**Nanobody on a bacterial antibiotic biosynthesis monooxygenase: mutations at the interface, one candidate at a time**

The surface this binder covers is a mixed one. Helices supply greasy and aromatic side chains along with several histidines, neighbouring strands add positive charges, and acidic residues sit in a helix and in a loop. The target is an antibiotic biosynthesis monooxygenase from Bacteria, and the binder is a nanobody (VHH). Nothing here has been tested at the bench: the structures and the effects on binding are all computed predictions.

Target sequence: MQLVLLVEFLVRPGFAERFGELVRANARTSIEQEDGCQRFDVLVEPQESRRFILYEIYDDEAAFDLHLHSPHYHSFATAIDGQIEERSIRKLGFYAAPDKRREIDRQSS

Starting nanobody: EVQLVESGGGVVQPGGSLRLSCVASRITDGSPLMAWYRQTPGNQRDWLATITRLGYTLYADSVKGRFTVSRDNAKNTVYLQMNSLRPEDTALYYCRDMFLGYWGQGTLVTVSS

Residues are counted straight along each chain, so these are not standard antibody numbers. In the starting model, CDR2 lies along the target's D65 and H69, with T52, R53, L54, Y56 and T57 all taking part. L33 in CDR1 and F99 in CDR3 cover the greasy part around L68, and P32 sits against F64. R96 in CDR3 pairs with D81, and W47 and L58 rest against H74. Each candidate below changes the best design so far.

1. The first candidate carries Y56->R, in CDR2. The tyrosine lies against D65, L66 and H69 of the target. Effect of Y56->R: predicted strongly unfavorable for binding, so the starting design stays the best. The model finds no reliable placement for R56, so its new contacts can't be described. A likely reason is that a flexible, charged arginine can't replace the broad contact of an aromatic ring on L66 and H69, even with the acidic D65 nearby.

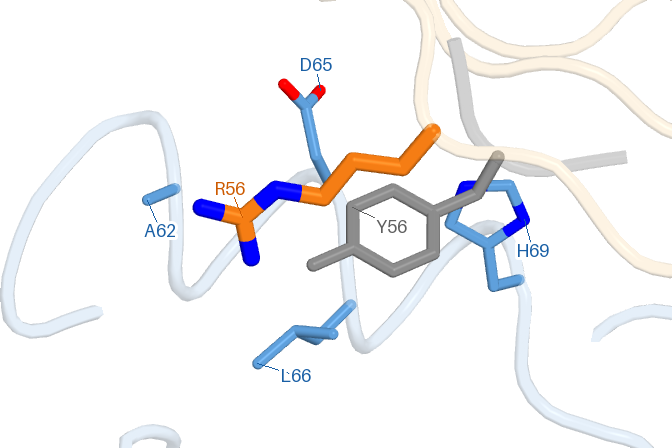
Close-up of Y56->R, with the old side chain in gray, the new one in orange and target residues A62, D65, L66 and H69 in blue. The close-ups each come from a single predicted structure, whose polar contacts are dashed; the text counts only contacts that most of the models share.

2. Next is L58->R, at the end of CDR2. The leucine rests on the target's H74 and does little else. Binding with L58->R is predicted to improve by a large margin, and this becomes the best design so far. R58 makes only light contact with H69, P71 and H74. A longer, polar side chain may suit this edge better than leucine, but such light contacts don't explain a gain of this size.

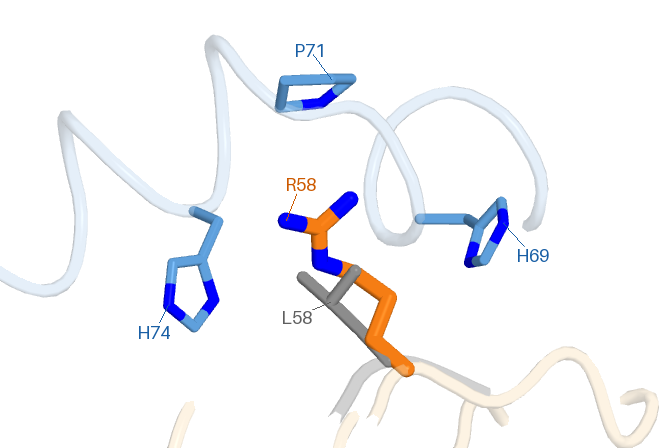
Close-up of L58->R, with target residues H69, P71 and H74.

3. With R58 in place, Y56->R comes up again. The tyrosine now lies on L66 and H69, without the earlier contact to D65. Against the target, the Y56->R variant is predicted to perform far worse than the best design so far, which is kept. Again the arginine has no dependable position in the model. The explanation from the first candidate still fits: the ring's contact with L66 and H69 is probably what goes missing.

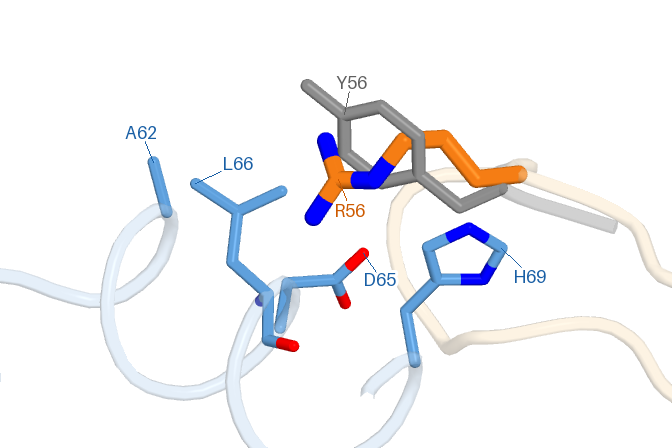
Close-up of Y56->R laid onto the earlier design's pose, with target residues A62, D65, L66 and H69.

4. This candidate has L100->V, in CDR3. The backbone of L100 hydrogen-bonds to the target's R87. The interaction made by the L100->V variant is predicted to lose a great deal of strength, and the mutation is not kept. V100 only grazes R87. The backbone of M98 picks up a hydrogen bond to R87, while F99 loses its contact with Y73. Valine is smaller than leucine, so the loop probably fills its space less well, though that alone hardly accounts for so large a drop.

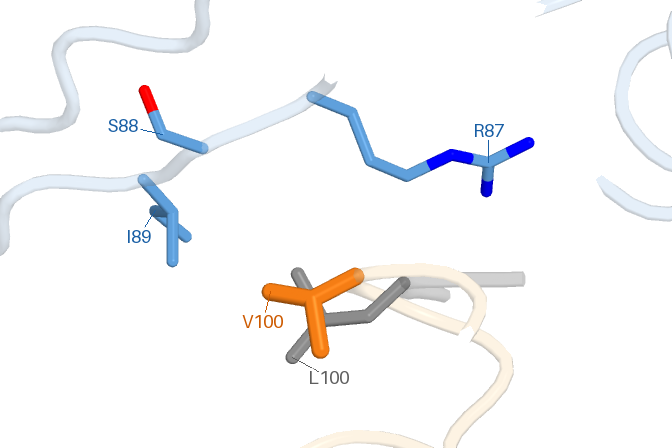
Close-up of L100->V, with target residues R87, S88 and I89.

5. Now R96->K, also in CDR3. R96 forms a salt bridge with the target's D81, but it also sits close to R87, which carries the same positive charge. One would expect the R96->K variant to bind the target more tightly than the best design so far, and it takes over that place. K96 keeps the salt bridge with D81 and is no longer listed as crowding R87. M98 also settles against H74. Less repulsion between like charges is a reasonable explanation.

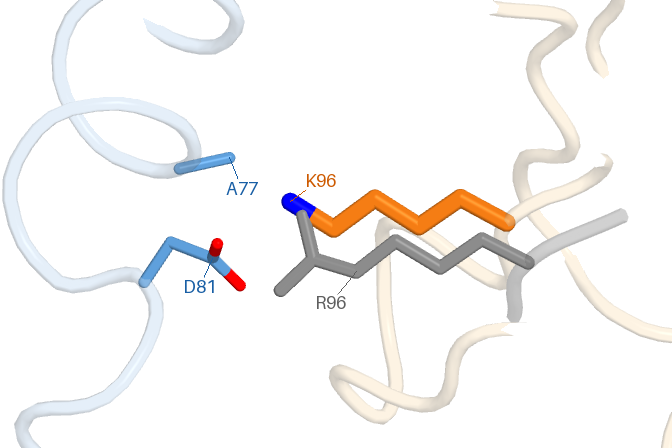
Close-up of R96->K, with target residues A77 and D81.

6. Two mutations arrive together here: T52->Y in CDR2 and L100->E in CDR3. T52 hydrogen-bonds to D65 and lies against D65, L68 and H69. L100 lightly touches R87 and I89. Effect of T52->Y with L100->E: predicted strongly unfavorable for binding, and the best design so far stands. Neither new side chain gets a trustworthy position. Tyrosine is much bulkier than threonine, and glutamate puts a charge beside the greasy I89, so either could do harm. This candidate can't say how the damage divides.

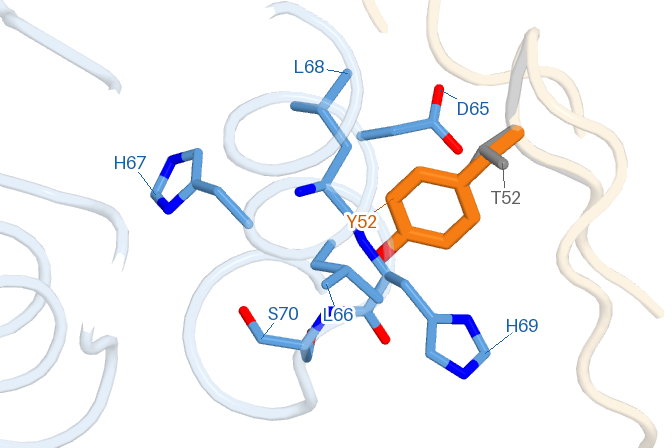
Close-up of T52->Y laid onto the earlier design's pose, with target residues D65, L66, H67, L68, H69 and S70.

7. Y56->R returns, this time in the background that has both R58 and K96. The tyrosine touches D65, L66 and H69, as it does in the starting design. Binding with Y56->R is predicted to worsen sharply, and the mutation is dropped. R56 once more lacks a settled position. The swap of arginine for lysine at position 96 does not make this site any more tolerant, which again suggests a need for the aromatic ring itself.

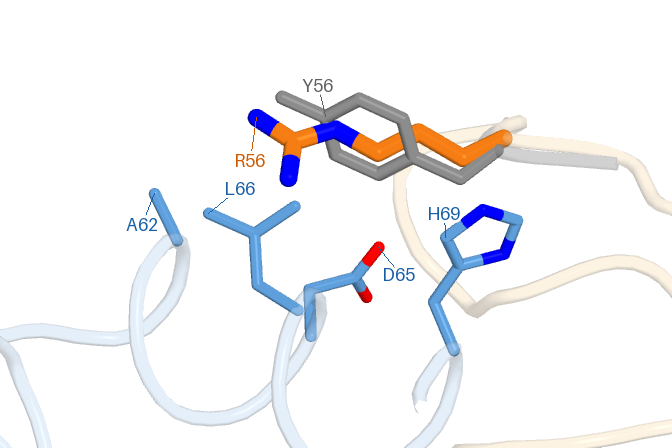
Close-up of Y56->R laid onto the earlier design's pose, with target residues A62, D65, L66 and H69.

8. D29->Q is in CDR1, at the rim of the interface. The aspartate has a faint contact with the target's K91. Against the target, the D29->Q variant is predicted to perform on par with the best design so far, which is kept. Q29 has no lasting contact with the target. An acid near a lysine looks useful on paper, but here the contact is probably too slight for its loss to matter.

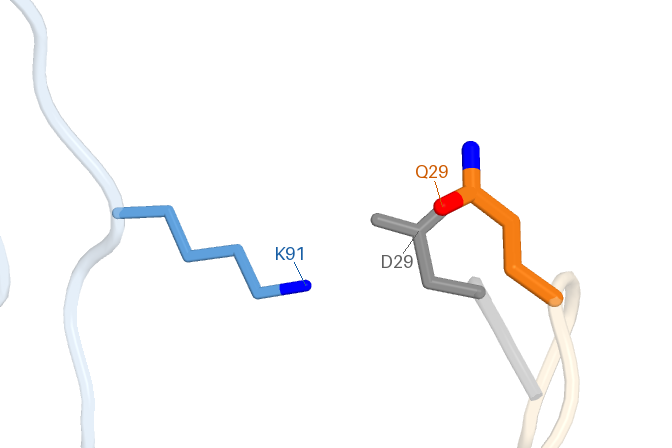
Close-up of D29->Q, with target residue K91.

9. D29->Q appears again, now joined by G101->R in CDR3. D29 still just reaches K91, and G101 lightly touches R87. The interaction made by the double variant is predicted to lose strength against the best design so far, so neither mutation is carried forward. R101 hydrogen-bonds to the backbone of the target's E85, R58 gains contact with H74, the backbone of M98 bonds to R87, and F99 leans on R87. In exchange, K96 loses its salt bridge with D81, M98 leaves H74 and F99 leaves F64. Since D29->Q alone is neutral in this same background, G101->R is the likely source of the loss, perhaps because the large side chain displaces the CDR3 contacts.

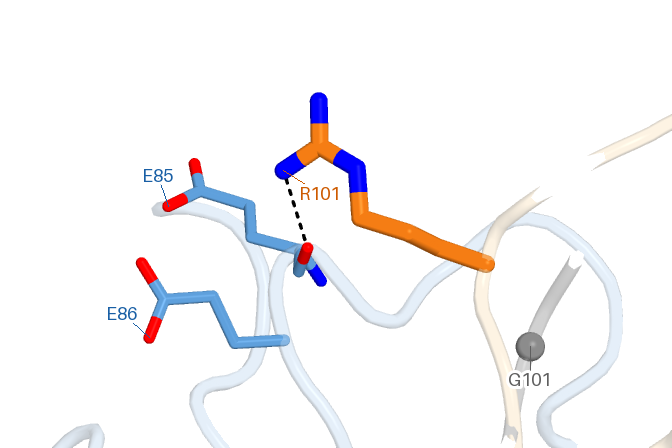
Close-up of G101->R with the old binder laid onto the new pose, and target residues E85 and E86.

10. T52->R puts a long, charged side chain in the middle of CDR2. T52 hydrogen-bonds to D65 and lies against D65, L68 and H69. One would expect the T52->R variant to bind the target much more weakly, and the best design so far remains in place. The model can't place R52 with any certainty. Opposite charge next to D65 might seem attractive, but the site is probably too tight for arginine's bulk.

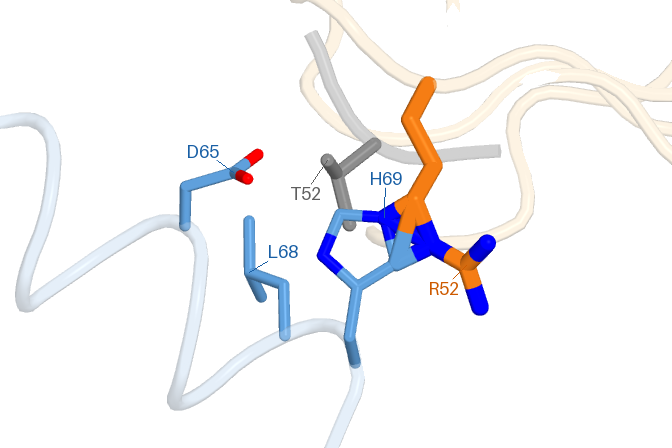
Close-up of T52->R, with target residues D65, L68 and H69.

11. Another pair: P32->Q in CDR1 and F99->V in CDR3. P32 lightly touches F64 and L68. F99 covers F64, L68, Y73 and I89, and its backbone hydrogen-bonds to R87. Effect of P32->Q with F99->V: predicted favorable for binding, and the pair becomes the best design so far. Q32 lies against F64 and hydrogen-bonds to K91. V99 keeps L68, I89 and the backbone bond to R87, but gives up F64 and Y73. T52 loses its contact with L68, and M98 its contact with H74. The new polar bond to K91 is a plausible benefit, but the two mutations are never separated, so neither can take the credit.

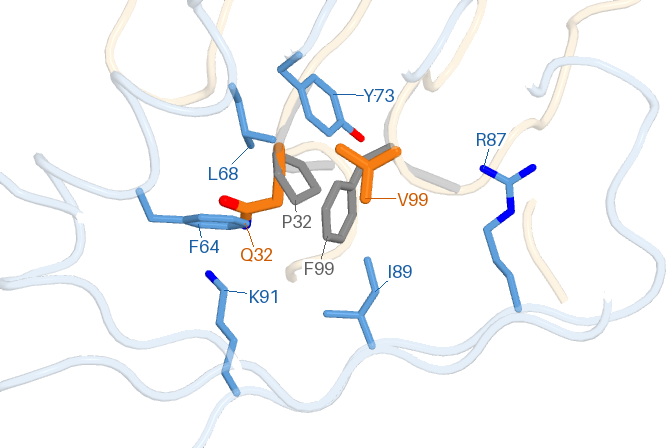
Close-up of P32->Q and F99->V, with target residues F64, L68, Y73, R87, I89 and K91.

12. L100->V is tried again, now beside V99. L100 touches R87 and I89 lightly. Binding with L100->V is predicted to worsen, and the leucine stays. V100 reaches only R87, and V99 also loses its contact with I89. As before, the smaller side chain probably leaves the greasy contact around I89 thinner.

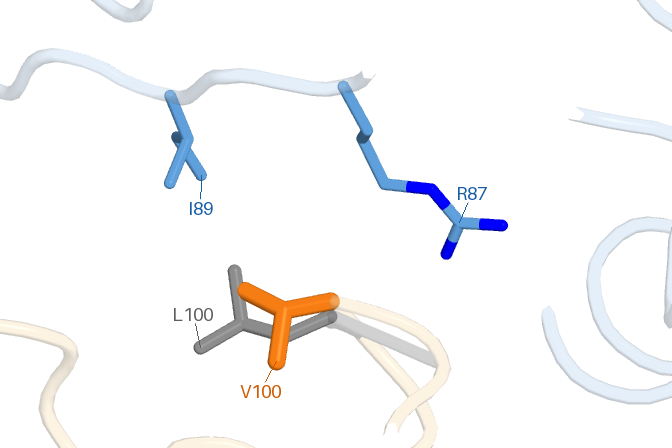
Close-up of L100->V, with target residues R87 and I89.

13. L54->P changes a CDR2 residue that lies against A62 and D65 and whose backbone hydrogen-bonds to D65. Against the target, the L54->P variant is predicted to perform worse than the best design so far, and it is set aside. P54 still touches D65, but its backbone bond is gone, as are T52's hydrogen bond and contact with D65 and the backbone bond from R53. A new backbone bond from M98 to Y73 doesn't make up for this. Proline's rigid ring probably stops the loop from holding the shape that fits D65.

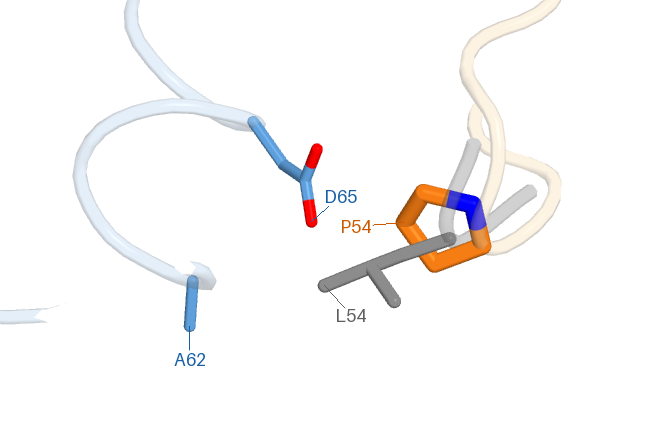
Close-up of L54->P, with target residues A62 and D65.

14. T57->S is a small trim in CDR2. The threonine brushes against H69. The interaction made by the T57->S variant is predicted to keep the strength of the best design so far, which is not replaced. S57 touches H69 just as lightly, and T52 regains contact with L68. The two side chains are close in size and both polar, so little change is unsurprising.

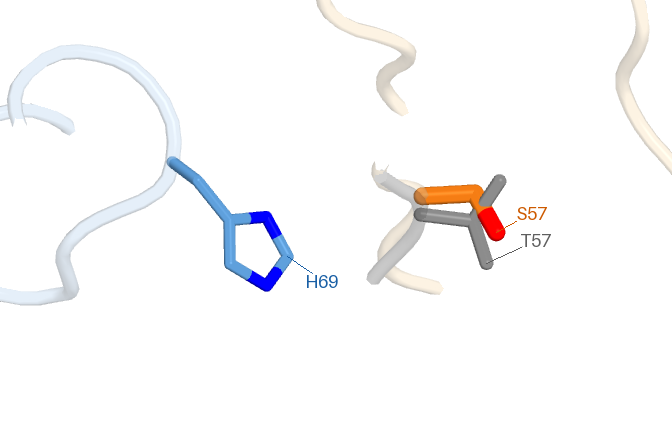
Close-up of T57->S, with target residue H69.

15. M98->Y puts an aromatic ring in CDR3. M98 makes light contacts with Y73, H74, A77, T78 and R87. One would expect the M98->Y variant to bind the target far more weakly, and the methionine stays. Y98 has a backbone hydrogen bond to R87, but the spread of light contacts is gone. The larger, stiffer ring probably fits this spot less well than flexible methionine.

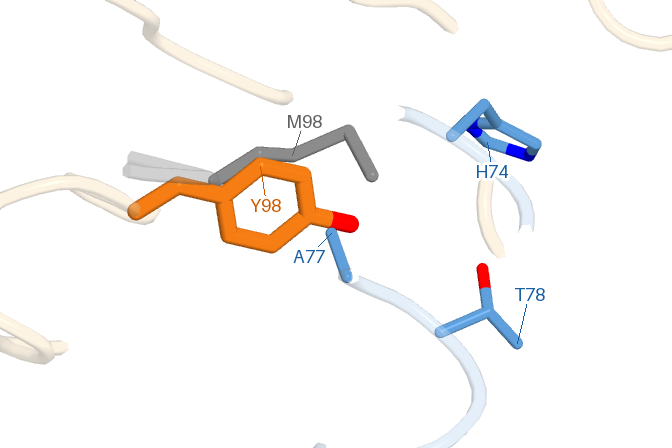
Close-up of M98->Y, with target residues H74, A77 and T78.

16. The last candidate combines R58->K in CDR2 with L100->A in CDR3. R58 hydrogen-bonds to the backbone of H69 and lies against H69 and P71, while L100 lightly touches R87 and I89. Effect of R58->K with L100->A: predicted unfavorable for binding, so neither is kept. K58 holds the bond to H69 but loses P71, and A100 touches only R87. Both changes shrink a contact, and the pair leaves their shares unresolved.

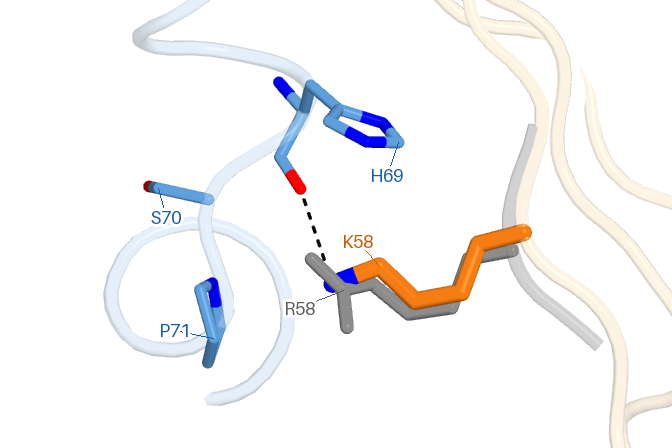
Close-up of R58->K, with target residues H69, S70 and P71.

The best design overall is therefore the one from candidate 11. It carries L58->R, R96->K, P32->Q and F99->V, and is predicted to bind far better than the starting nanobody.

Final nanobody: EVQLVESGGGVVQPGGSLRLSCVASRITDGSQLMAWYRQTPGNQRDWLATITRLGYTRYADSVKGRFTVSRDNAKNTVYLQMNSLRPEDTALYYCKDMVLGYWGQGTLVTVSS

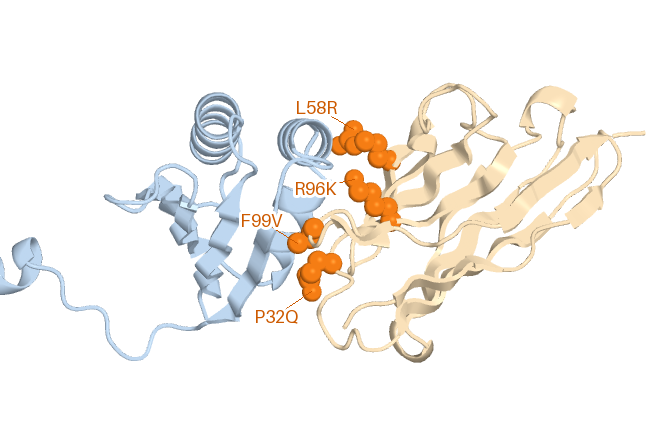
The whole final complex, with the target in pale blue, the binder in pale orange and the side chains that differ from the start as orange spheres.

What does this target want from a binder? The predictions favor a CDR2 that stays closely fitted to D65 and H69. Position 56 should keep its aromatic ring over L66 and H69, since arginine fails there in three backgrounds. Position 52 should stay small and polar: arginine is predicted to be very harmful, and tyrosine also fails, though only alongside L100->E. Position 54 does better with leucine than with proline, which costs the loop its bonds to D65. Position 58 favors arginine over leucine, and lysine there remains an open question.

In CDR3, lysine at 96 suits D81 while easing the crowding at R87. Leucine at 100 is worth keeping, as valine hurts twice, and methionine at 98 is preferred to tyrosine. Avoid a bulky charged residue at 101. Glutamine at 32 and valine at 99 work as a pair, with their separate effects unknown. Positions 29 and 57 tolerate the mild changes tried. L33 and W47 also hold greasy contacts, with L68 and Y73 and with H74, but no candidate tests them.